# Fitting a Small Helical Binder to an Aromatic, Charged Surface

The target is a gamma-glutamylcyclotransferase family protein from Bacillaceae, and the binder is a 78-residue helical miniprotein. The site poses a mixed chemical problem. Aromatic and greasy side chains offer surfaces to cover, while lysines, arginines and glutamates among them ask for partners of opposite charge. A binder must satisfy both demands at once. Every structure and binding outcome here is a model prediction, not a measurement, and experiments could tell a different story.

Target sequence: MNKTFHVFVYGTLRQHEPNHYLLKKAKCLARQCWTYGVLYDTGFRYPAMVSGTKQRVYGELYEVNEDQLKRLDWLEGYEGEGMANEYDRIIQTVYTDSGTVQAYMYVYSPEKVTTLTEIKSGDWKCHKLSKE

Starting binder sequence: MKKISKKDLLFALLDHVESGGFSDLVEAIEKGDEIAMDIYIDQGIKSLKSKYGYEDLDKEEAKEILKKAVEFYEEENQ

Predicted complex (target, then binder):
């Protein structure tokens, strides 16, 4: 039996971004969706979000299998709950044109963003274009 | 002083490959064998030191990260 998971991606895993190869065989459920949170620029050509309640982070939604989820965990530096993770993997509501879904996403903890620049638009691709 | 992460290293390596992300890196490695891999790792480490001030980077750890990324890329493109 093939177990599947929903994953919301907002940065370098998005279509046409450098790490999207990890999702090349995954089913894209929504090309435009959002979740509550605040997006930050890490200064290293990739973003990080913090979970929130007022602002929006825009991204894409994919259906992945267990092997694909493990590869995403590897990239994001998630080793498990309570570990010294680079990104934590959480589940929260994602809003799509077709309705809502619970999805995994990779977030920073609030203390990791205290010196980072907020991306007020909540959209990594738009932010990169405006920096040109 | 920022601790090196997997993403930091991988993106420092991508600065030395043309567009296309990991596909260009994998192709260069496949054509150039271990010598090309060493060159890309050295370039990435140099970039992290000069642009971002990282010190005491472990080249063998960097090689393991790159090998894993290439392995995943090849599996997704088989």
């Amino acid at each position: 039996m093939n177990k599947t998971f929903h994953v919301f991606v907002y940065g370098t895993l998005r279509q046409h971004e450098p790490n999207h190869y990890l999702l090349k065989k995954a089913k894209c459920l929504a090309r435009q969706c959002w979740t509550y949170g605040v997006l930050y620029d890490t200064g290293f050509r990739y973003p990080a979000m913090v979970s929130g309640t007022k602002q929006r982070v825009y991204g894409e939604l994919y259906e992945v299998n267990e092997d694909q989820l493990k590869r995403l965990d590897w990239l994001e530096g998630y080793e498990g709950e309570g570990m010294a993770n680079e990104y934590d993997r959480i589940i929260q509501t994602v809003y799509t044109d077709s309705g809502t879904v619970q999805a995994y996403m990779y977030v920073y903890s609030p203390e990791k963003v205290t010196t980072l620049t907020e991306i007020k638009s909540g959209d990594w691709k738009c932010h990169k274009l405006s920096k040109e | 002083m920022k601790k090196i992460s997997k993403k930091d290293l991988l993106f420092a390596l991508l600065d030395h490959v043309e567009s296309g992300g990991f596909s260009d890196l994998v192709e260069a490695i496949e054509k150039g064998d271990e010598i090309a891999m060493d060159i890309y790792i050295d370039q990435g480490i140099k970039s992290l030191k000069s642009k971002y001030g990282y010190e005491d980077l472990d080249k063998e750890e960097a090689k393991e990260i790159l090998k894993k990324a290439v392995e995943f890329y090849e599996e997704e493109n088989q």

In the starting model, the binder's helix 1 brings Lys7 to the target's Glu76, Asp15 to its Arg45, and Phe11 to a patch made of Thr12, Pro18, Arg45 and Tyr46. The binder's helix 4 lays Phe72 against the target's Leu22, Arg71 and Trp74, while Glu75 and Glu76 both pair with Arg71. Each mutant below is compared with the working design, which changes only when a mutant surpasses it.

## 1. K7R + Y73L

This mutant's predicted binding is weaker, so the working design stays as it is. In helix 1, Lys7 forms a salt bridge with the target's Glu76 and touches Tyr46, Leu75 and Tyr87. In helix 4, Tyr73 rests on the target's Tyr21. The model finds no reliable pose for the mutant, so its new contacts are unknown. Leu73 gives up an aromatic ring, which may matter, but the two swaps cannot be separated.

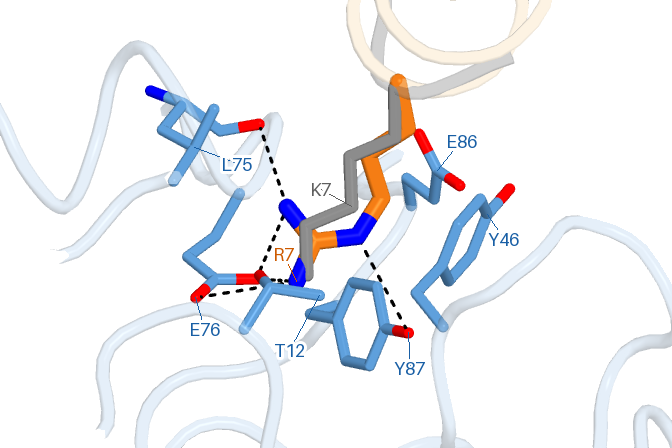
K7R, with the old side chain in gray, the new one in orange and target residues including Tyr46, Glu76 and Tyr87 in blue. Here and below, any dashes link polar atoms that lie close in one sampled model; the discussion ignores those that don't recur across predictions.

## 2. L14I + K68L

The pair is predicted to diminish binding, and neither swap is kept. Leu14, in helix 1, has only slight contact with the target's Pro18. Lys68, in helix 4, lies along the target's Trp74. Leu68 would remove a positive charge and shorten the side chain, a possible cost, but without a trustworthy pose the contacts do not settle the matter.

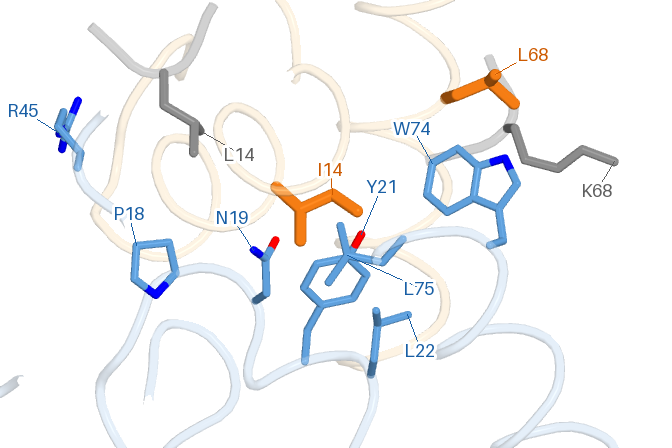
K68L and L14I laid onto the earlier design's pose, near the target's Pro18, Tyr21 and Trp74.

## 3. K68N + F72L

This mutant underperforms the working design in silico and is set aside. Both swaps are in helix 4, where Lys68 and Phe72 share the target's Trp74; Phe72 also covers Leu22 and Arg71. The modelled complex is too uncertain to show replacement contacts. Asn68 is shorter and Leu72 lacks a ring, so reduced coverage of Trp74 is a reasonable inference.

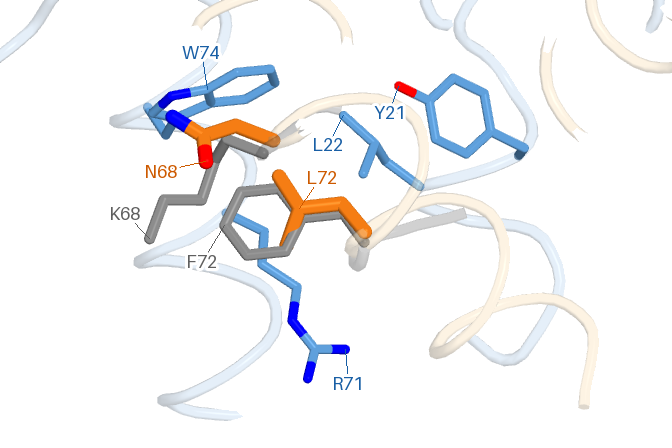
F72L and K68N beside the target's Leu22, Arg71 and Trp74.

## 4. Y54W + A69E

Predicted affinity is lower, and the working design is unchanged. Tyr54, in a loop, touches the target's Phe44, while Ala69, in helix 4, sits against Trp74. Neither new side chain can be placed with confidence. Glu69 puts a bulky charge where a small, nonpolar residue met an aromatic one, which may be unfavorable, though Y54W could also contribute.

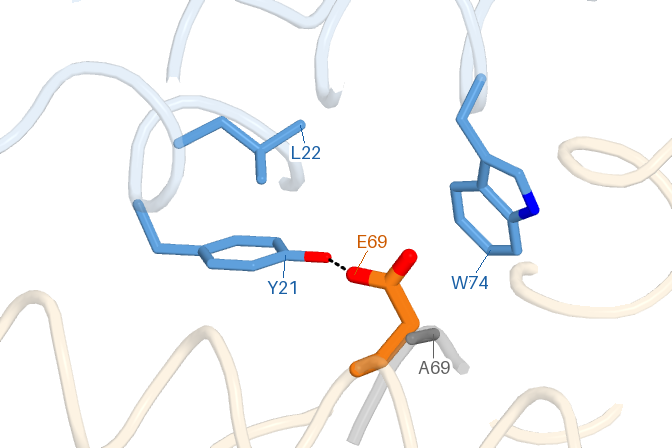
A69E near the target's Tyr21, Leu22 and Trp74.

## 5. F72Q + E76A

Here predicted binding is far stronger, and both swaps enter the working design. In helix 4, Gln72 keeps contact with the target's Arg71 and Trp74 but loses Leu22. Ala76 still touches Tyr21 but gives up Leu22 and the salt bridge to Arg71.

Elsewhere, the binder's Lys3 gains a salt bridge with the target's Glu79, Ser5 a hydrogen bond to Glu86, and Lys6 contact with Leu75. Asp8 loses Phe44, and Glu75 loses its backbone hydrogen bond to Lys25. Glu75 still pairs with Arg71, so the second glutamate may have been dispensable. Which swap drives the gain is not isolated.

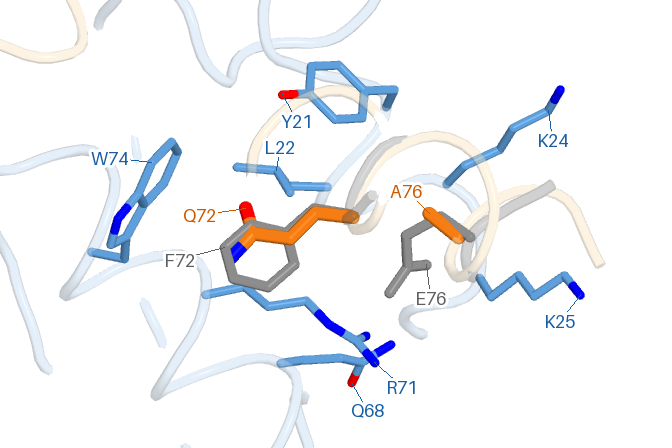
F72Q and E76A near the target's Tyr21, Leu22, Arg71 and Trp74.

## 6. K7E + F11M

This mutant is predicted to diminish binding greatly, and the working design stands. Both positions are in helix 1: Lys7 pairs with the target's Glu76, and Phe11 covers Thr12, Pro18, Arg45 and Tyr46. No dependable arrangement emerges for the mutant. Glu7 would place negative charge where the partner is already negative, a likely source of repulsion, while the part played by Met11 remains unknown.

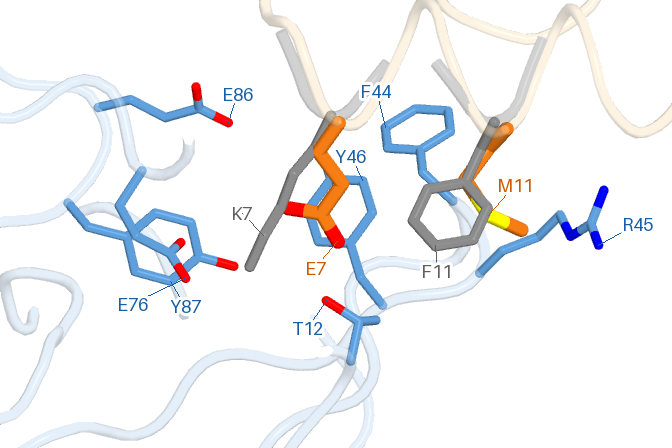
F11M and K7E laid onto the earlier design's pose, near the target's Arg45, Tyr46 and Glu76.

## 7. D8S + F11Y + Y52W

The three swaps together underperform by a wide margin in silico and are dropped. In helix 1, Asp8 hydrogen-bonds to the target's Tyr46, and Phe11 fills its patch around Pro18 and Tyr46. In helix 3, Tyr52 meets Phe44. The new contacts cannot be read from so uncertain a model. Tyr11 adds a polar hydroxyl to a largely greasy contact, one possible cost among three changes.

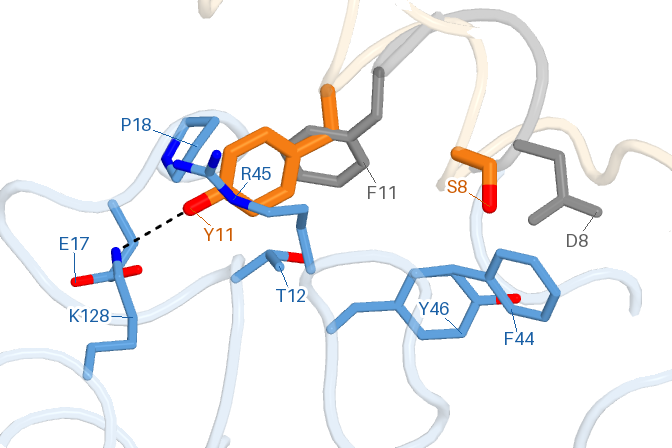
F11Y and D8S near the target's Pro18, Phe44, Arg45 and Tyr46.

## 8. Y52F + Y73P

Predicted affinity is much lower, so neither swap is carried forward. Tyr52, in helix 3, contacts the target's Phe44; Phe52 would keep the ring and lose only the hydroxyl. Tyr73, in helix 4, contacts Tyr21. The model does not commit to a pose. Proline tends to disrupt helices, so Pro73 may disturb the helix as well as its own contact, but the pair leaves this unproven.

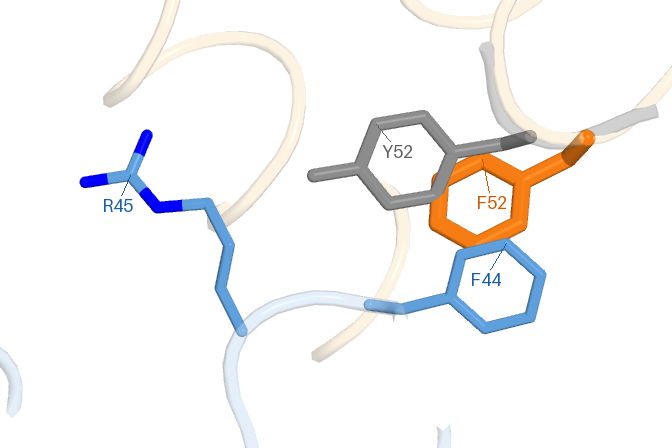
Y52F laid onto the earlier design's pose, near the target's Phe44 and Arg45.

## 9. K7M + Y52S + I65L

Predicted binding is far weaker, and the working design remains in place. Lys7 again loses its role beside the target's Glu76, this time to an uncharged residue. In helix 3, Ser52 replaces the ring that meets Phe44; in helix 4, Leu65 replaces an isoleucine resting on Trp74. With no settled pose, blame cannot be divided, but Met7 cannot form the salt bridge.

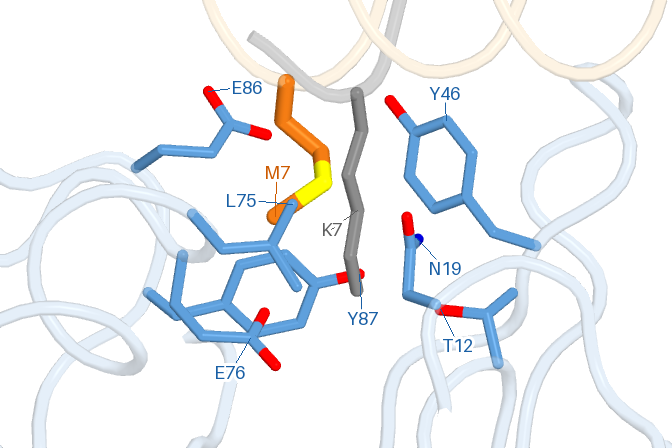
K7M near the target's Tyr46, Leu75, Glu76 and Tyr87.

## 10. K7R + K51A

This mutant is predicted to diminish binding severely and is not kept. Arg7 preserves the positive charge facing the target's Glu76, yet the modelled interface is again unreliable. Lys51, in helix 3, had only a slight contact with Phe44. Arginine's larger head group may fit less well among Tyr46, Leu75 and Tyr87, though K51A clouds that reading.

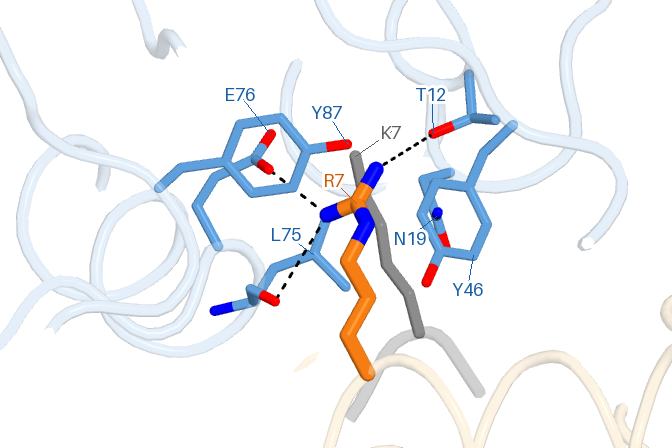
K7R near the target's Tyr46, Leu75, Glu76 and Tyr87.

## 11. K6W + D15E + Y52F

In silico, this mutant falls far short of the working design, which does not change. Lys6, in helix 1, lies against the target's Trp74 and Leu75. Asp15, in the same helix, pairs with Arg45, and Tyr52 meets Phe44. Trp6 adds aromatic surface but also bulk and loses the charge. Crowding is one possibility, but the uncertain pose offers no direct explanation.

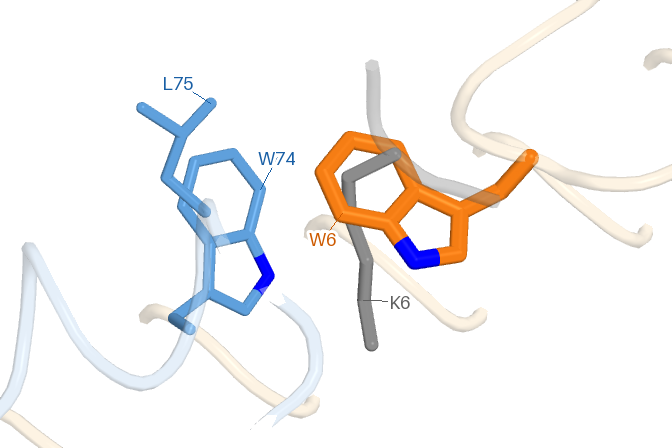
K6W beside the target's Trp74 and Leu75.

## 12. K6E + D15E

Predicted affinity drops sharply, and both swaps are discarded. Glu6 reverses the charge of the lysine that covers the target's Trp74 and Leu75. Glu15 retains the negative charge that suits Arg45 but has a longer side chain. No firm contacts can be assigned to either. Losing lysine's long, partly greasy chain may weaken the cover over Trp74, although D15E could share responsibility.

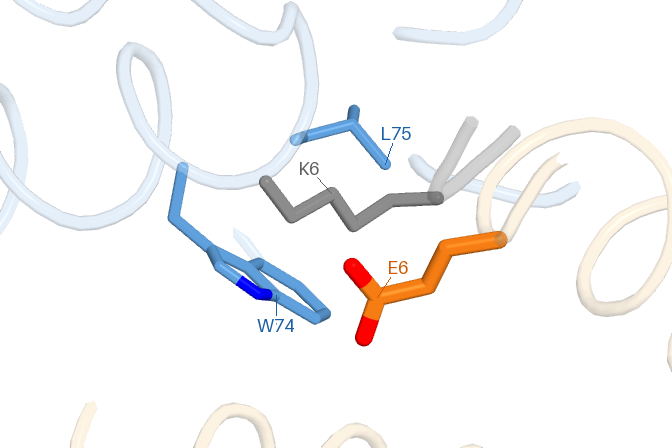
K6E beside the target's Trp74 and Leu75.

## 13. L14A + A76E

Predicted binding is much weaker, leaving the working design untouched. Leu14 makes only slight contact with the target's Pro18, and Ala14 is smaller still. In helix 4, Glu76 returns in place of the alanine that touches Tyr21. The model gives no steady picture of the result. The setback is consistent with a preference for small, neutral Ala76, but L14A prevents a clean conclusion.

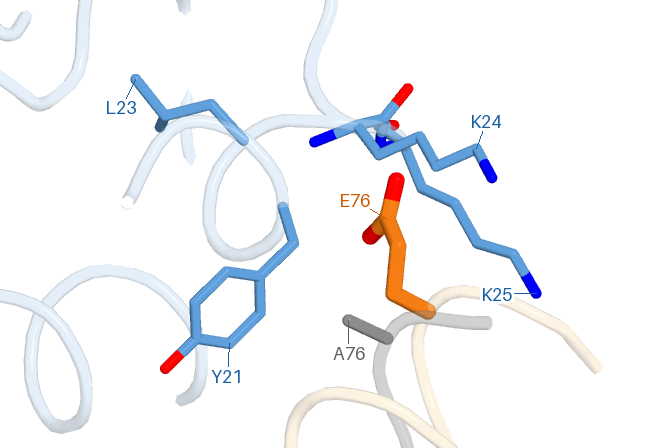
A76E laid onto the earlier design's pose, near the target's Tyr21, Lys24 and Lys25.

## 14. K6Y + L10N

The pair is predicted to diminish binding by a large amount, and neither swap survives. Both lie in helix 1, where Lys6 covers the target's Trp74 and Leu75 and Leu10 has a marginal contact with Leu75. The mutant's interface remains unresolved. Asn10 puts a polar group near a greasy partner, a plausible penalty that cannot be separated from the effect of Tyr6.

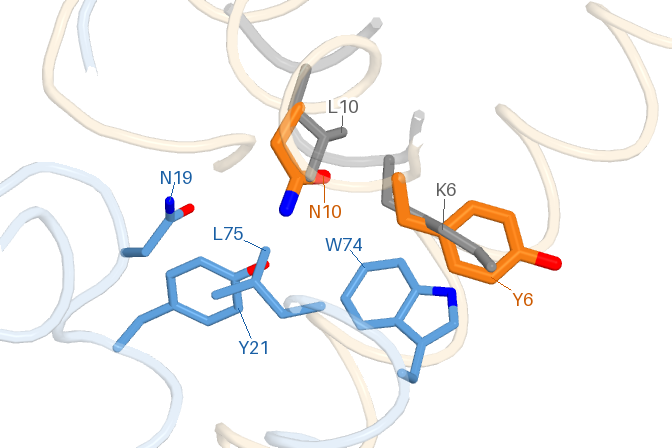
K6Y and L10N near the target's Tyr21, Trp74 and Leu75.

## 15. K6W + L14V + Q72I

This mutant greatly underperforms in silico, so the working design holds. Trp6 again replaces the lysine on the target's Trp74 and Leu75, Val14 trims a slight contact with Pro18, and Ile72 replaces the glutamine touching Arg71 and Trp74. The pose is not dependable. Ile72 lacks both glutamine's polarity and an aromatic ring, which may leave Arg71 and Trp74 poorly served.

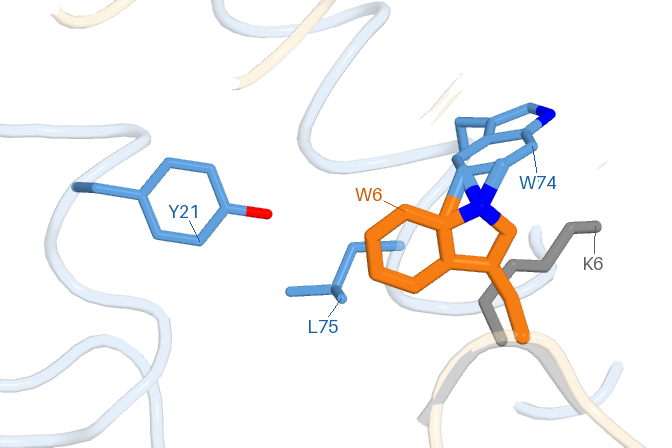
K6W near the target's Tyr21, Trp74 and Leu75.

## 16. F22S + Y52D

Predicted binding is far weaker, and the swaps are rejected. This time the model shows what is lost: Ser22, in helix 2, no longer holds the target's Tyr21, and Asp52, in helix 3, no longer holds Phe44. The binder's Glu18 gains a salt bridge with Arg45, and Lys51 gains contact with Phe44. These apparently do not compensate for replacing two aromatic residues with small or charged ones.

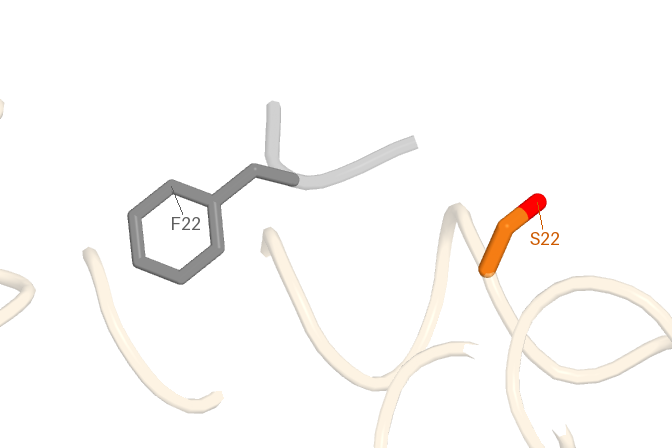
F22S, with the old binder laid onto the new pose; no target residue is close enough to be drawn.

## 17. D8N + K67R + Q72F

This mutant outperforms the working design in silico, and all three swaps are carried forward. In helix 1, Asn8 keeps the hydrogen bond to the target's Tyr46 and adds packing against it. In helix 4, Phe72 returns, keeping Arg71 and Trp74 and regaining Leu22; Arg67, like Lys67, has no steady target contact.

Glu75 regains its backbone hydrogen bond to Lys25, while Ala69 loses Trp74. Broader aromatic cover from Phe72 may help, but the swaps are not tested apart.

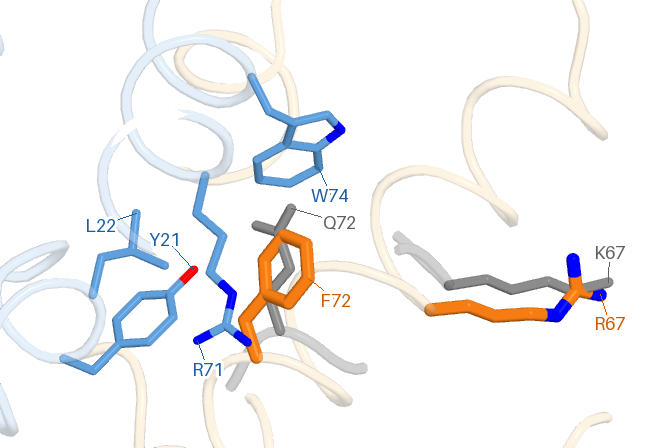
Q72F and K67R near the target's Leu22, Arg71 and Trp74.

## 18. F22M + E30V

Predicted affinity is higher, and both swaps join the working design. In helix 2, Met22 still covers the target's Tyr21, while neither Glu30 nor Val30 steadily touches the target. Elsewhere, the binder's Lys6 gains a side-chain hydrogen bond to the backbone of Trp74, and Asn77 gains contact with Lys24. Met22 shows that a greasy side chain can hold Tyr21 without a ring, though the source of the gain remains unassigned.

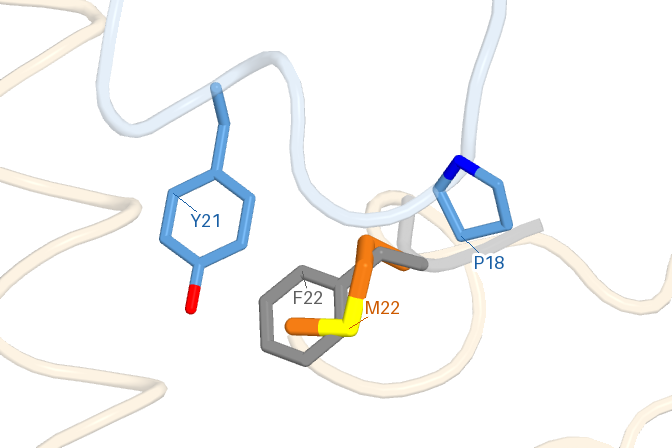
F22M near the target's Pro18 and Tyr21.

## The design that emerges

The F22M + E30V mutant is the overall best. It carries D8N, F22M, E30V, K67R and E76A relative to the start, with Phe72 restored, and its predicted binding is far stronger than the starting design's.

Final binder sequence: MKKISKKNLLFALLDHVESGGMSDLVEAIVKGDEIAMDIYIDQGIKSLKSKYGYEDLDKEEAKEILRKAVEFYEEANQ

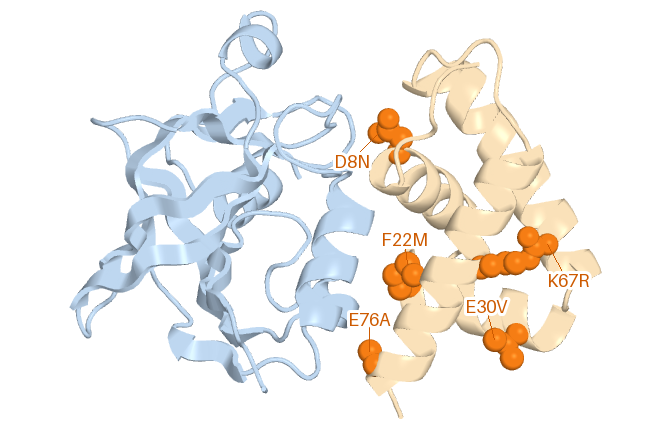
The whole final complex, with the target in pale blue, the binder in pale orange and side chains that differ from the start as orange spheres.

## What this target wants from a binder

The predictions favor a positively charged helix 1 facing the target's Glu76 and Trp74. Lysine is the safest choice at binder position 7: Arg, Glu and Met all appear in weaker mutants, always with other swaps. Lys6 also merits keeping, since Trp, Glu and Tyr fare poorly there in combination. Nearby, Asn8 suits Tyr46, Phe11 covers the patch around Pro18, and Asp15 answers Arg45.

On helix 4, position 72 should cover Trp74 and Arg71. Phe does this in the best design and Gln in an earlier improvement, whereas Leu and Ile appear only in weaker mutants. Glu75 supplies the negative partner for Arg71; position 76 seems better small and neutral. Lys68 and Tyr73 are best left alone.

At the edges, position 22 needs a greasy side chain for Tyr21, with Met or Phe preferred to Ser. Tyr52 remains the prudent choice against Phe44, since every tested replacement falls in a weaker mutant. Avoid reversing charge opposite Glu76, putting proline in helix 4, or trading large contact residues for small polar ones. Because most swaps were made together, these are working preferences, not isolated rules.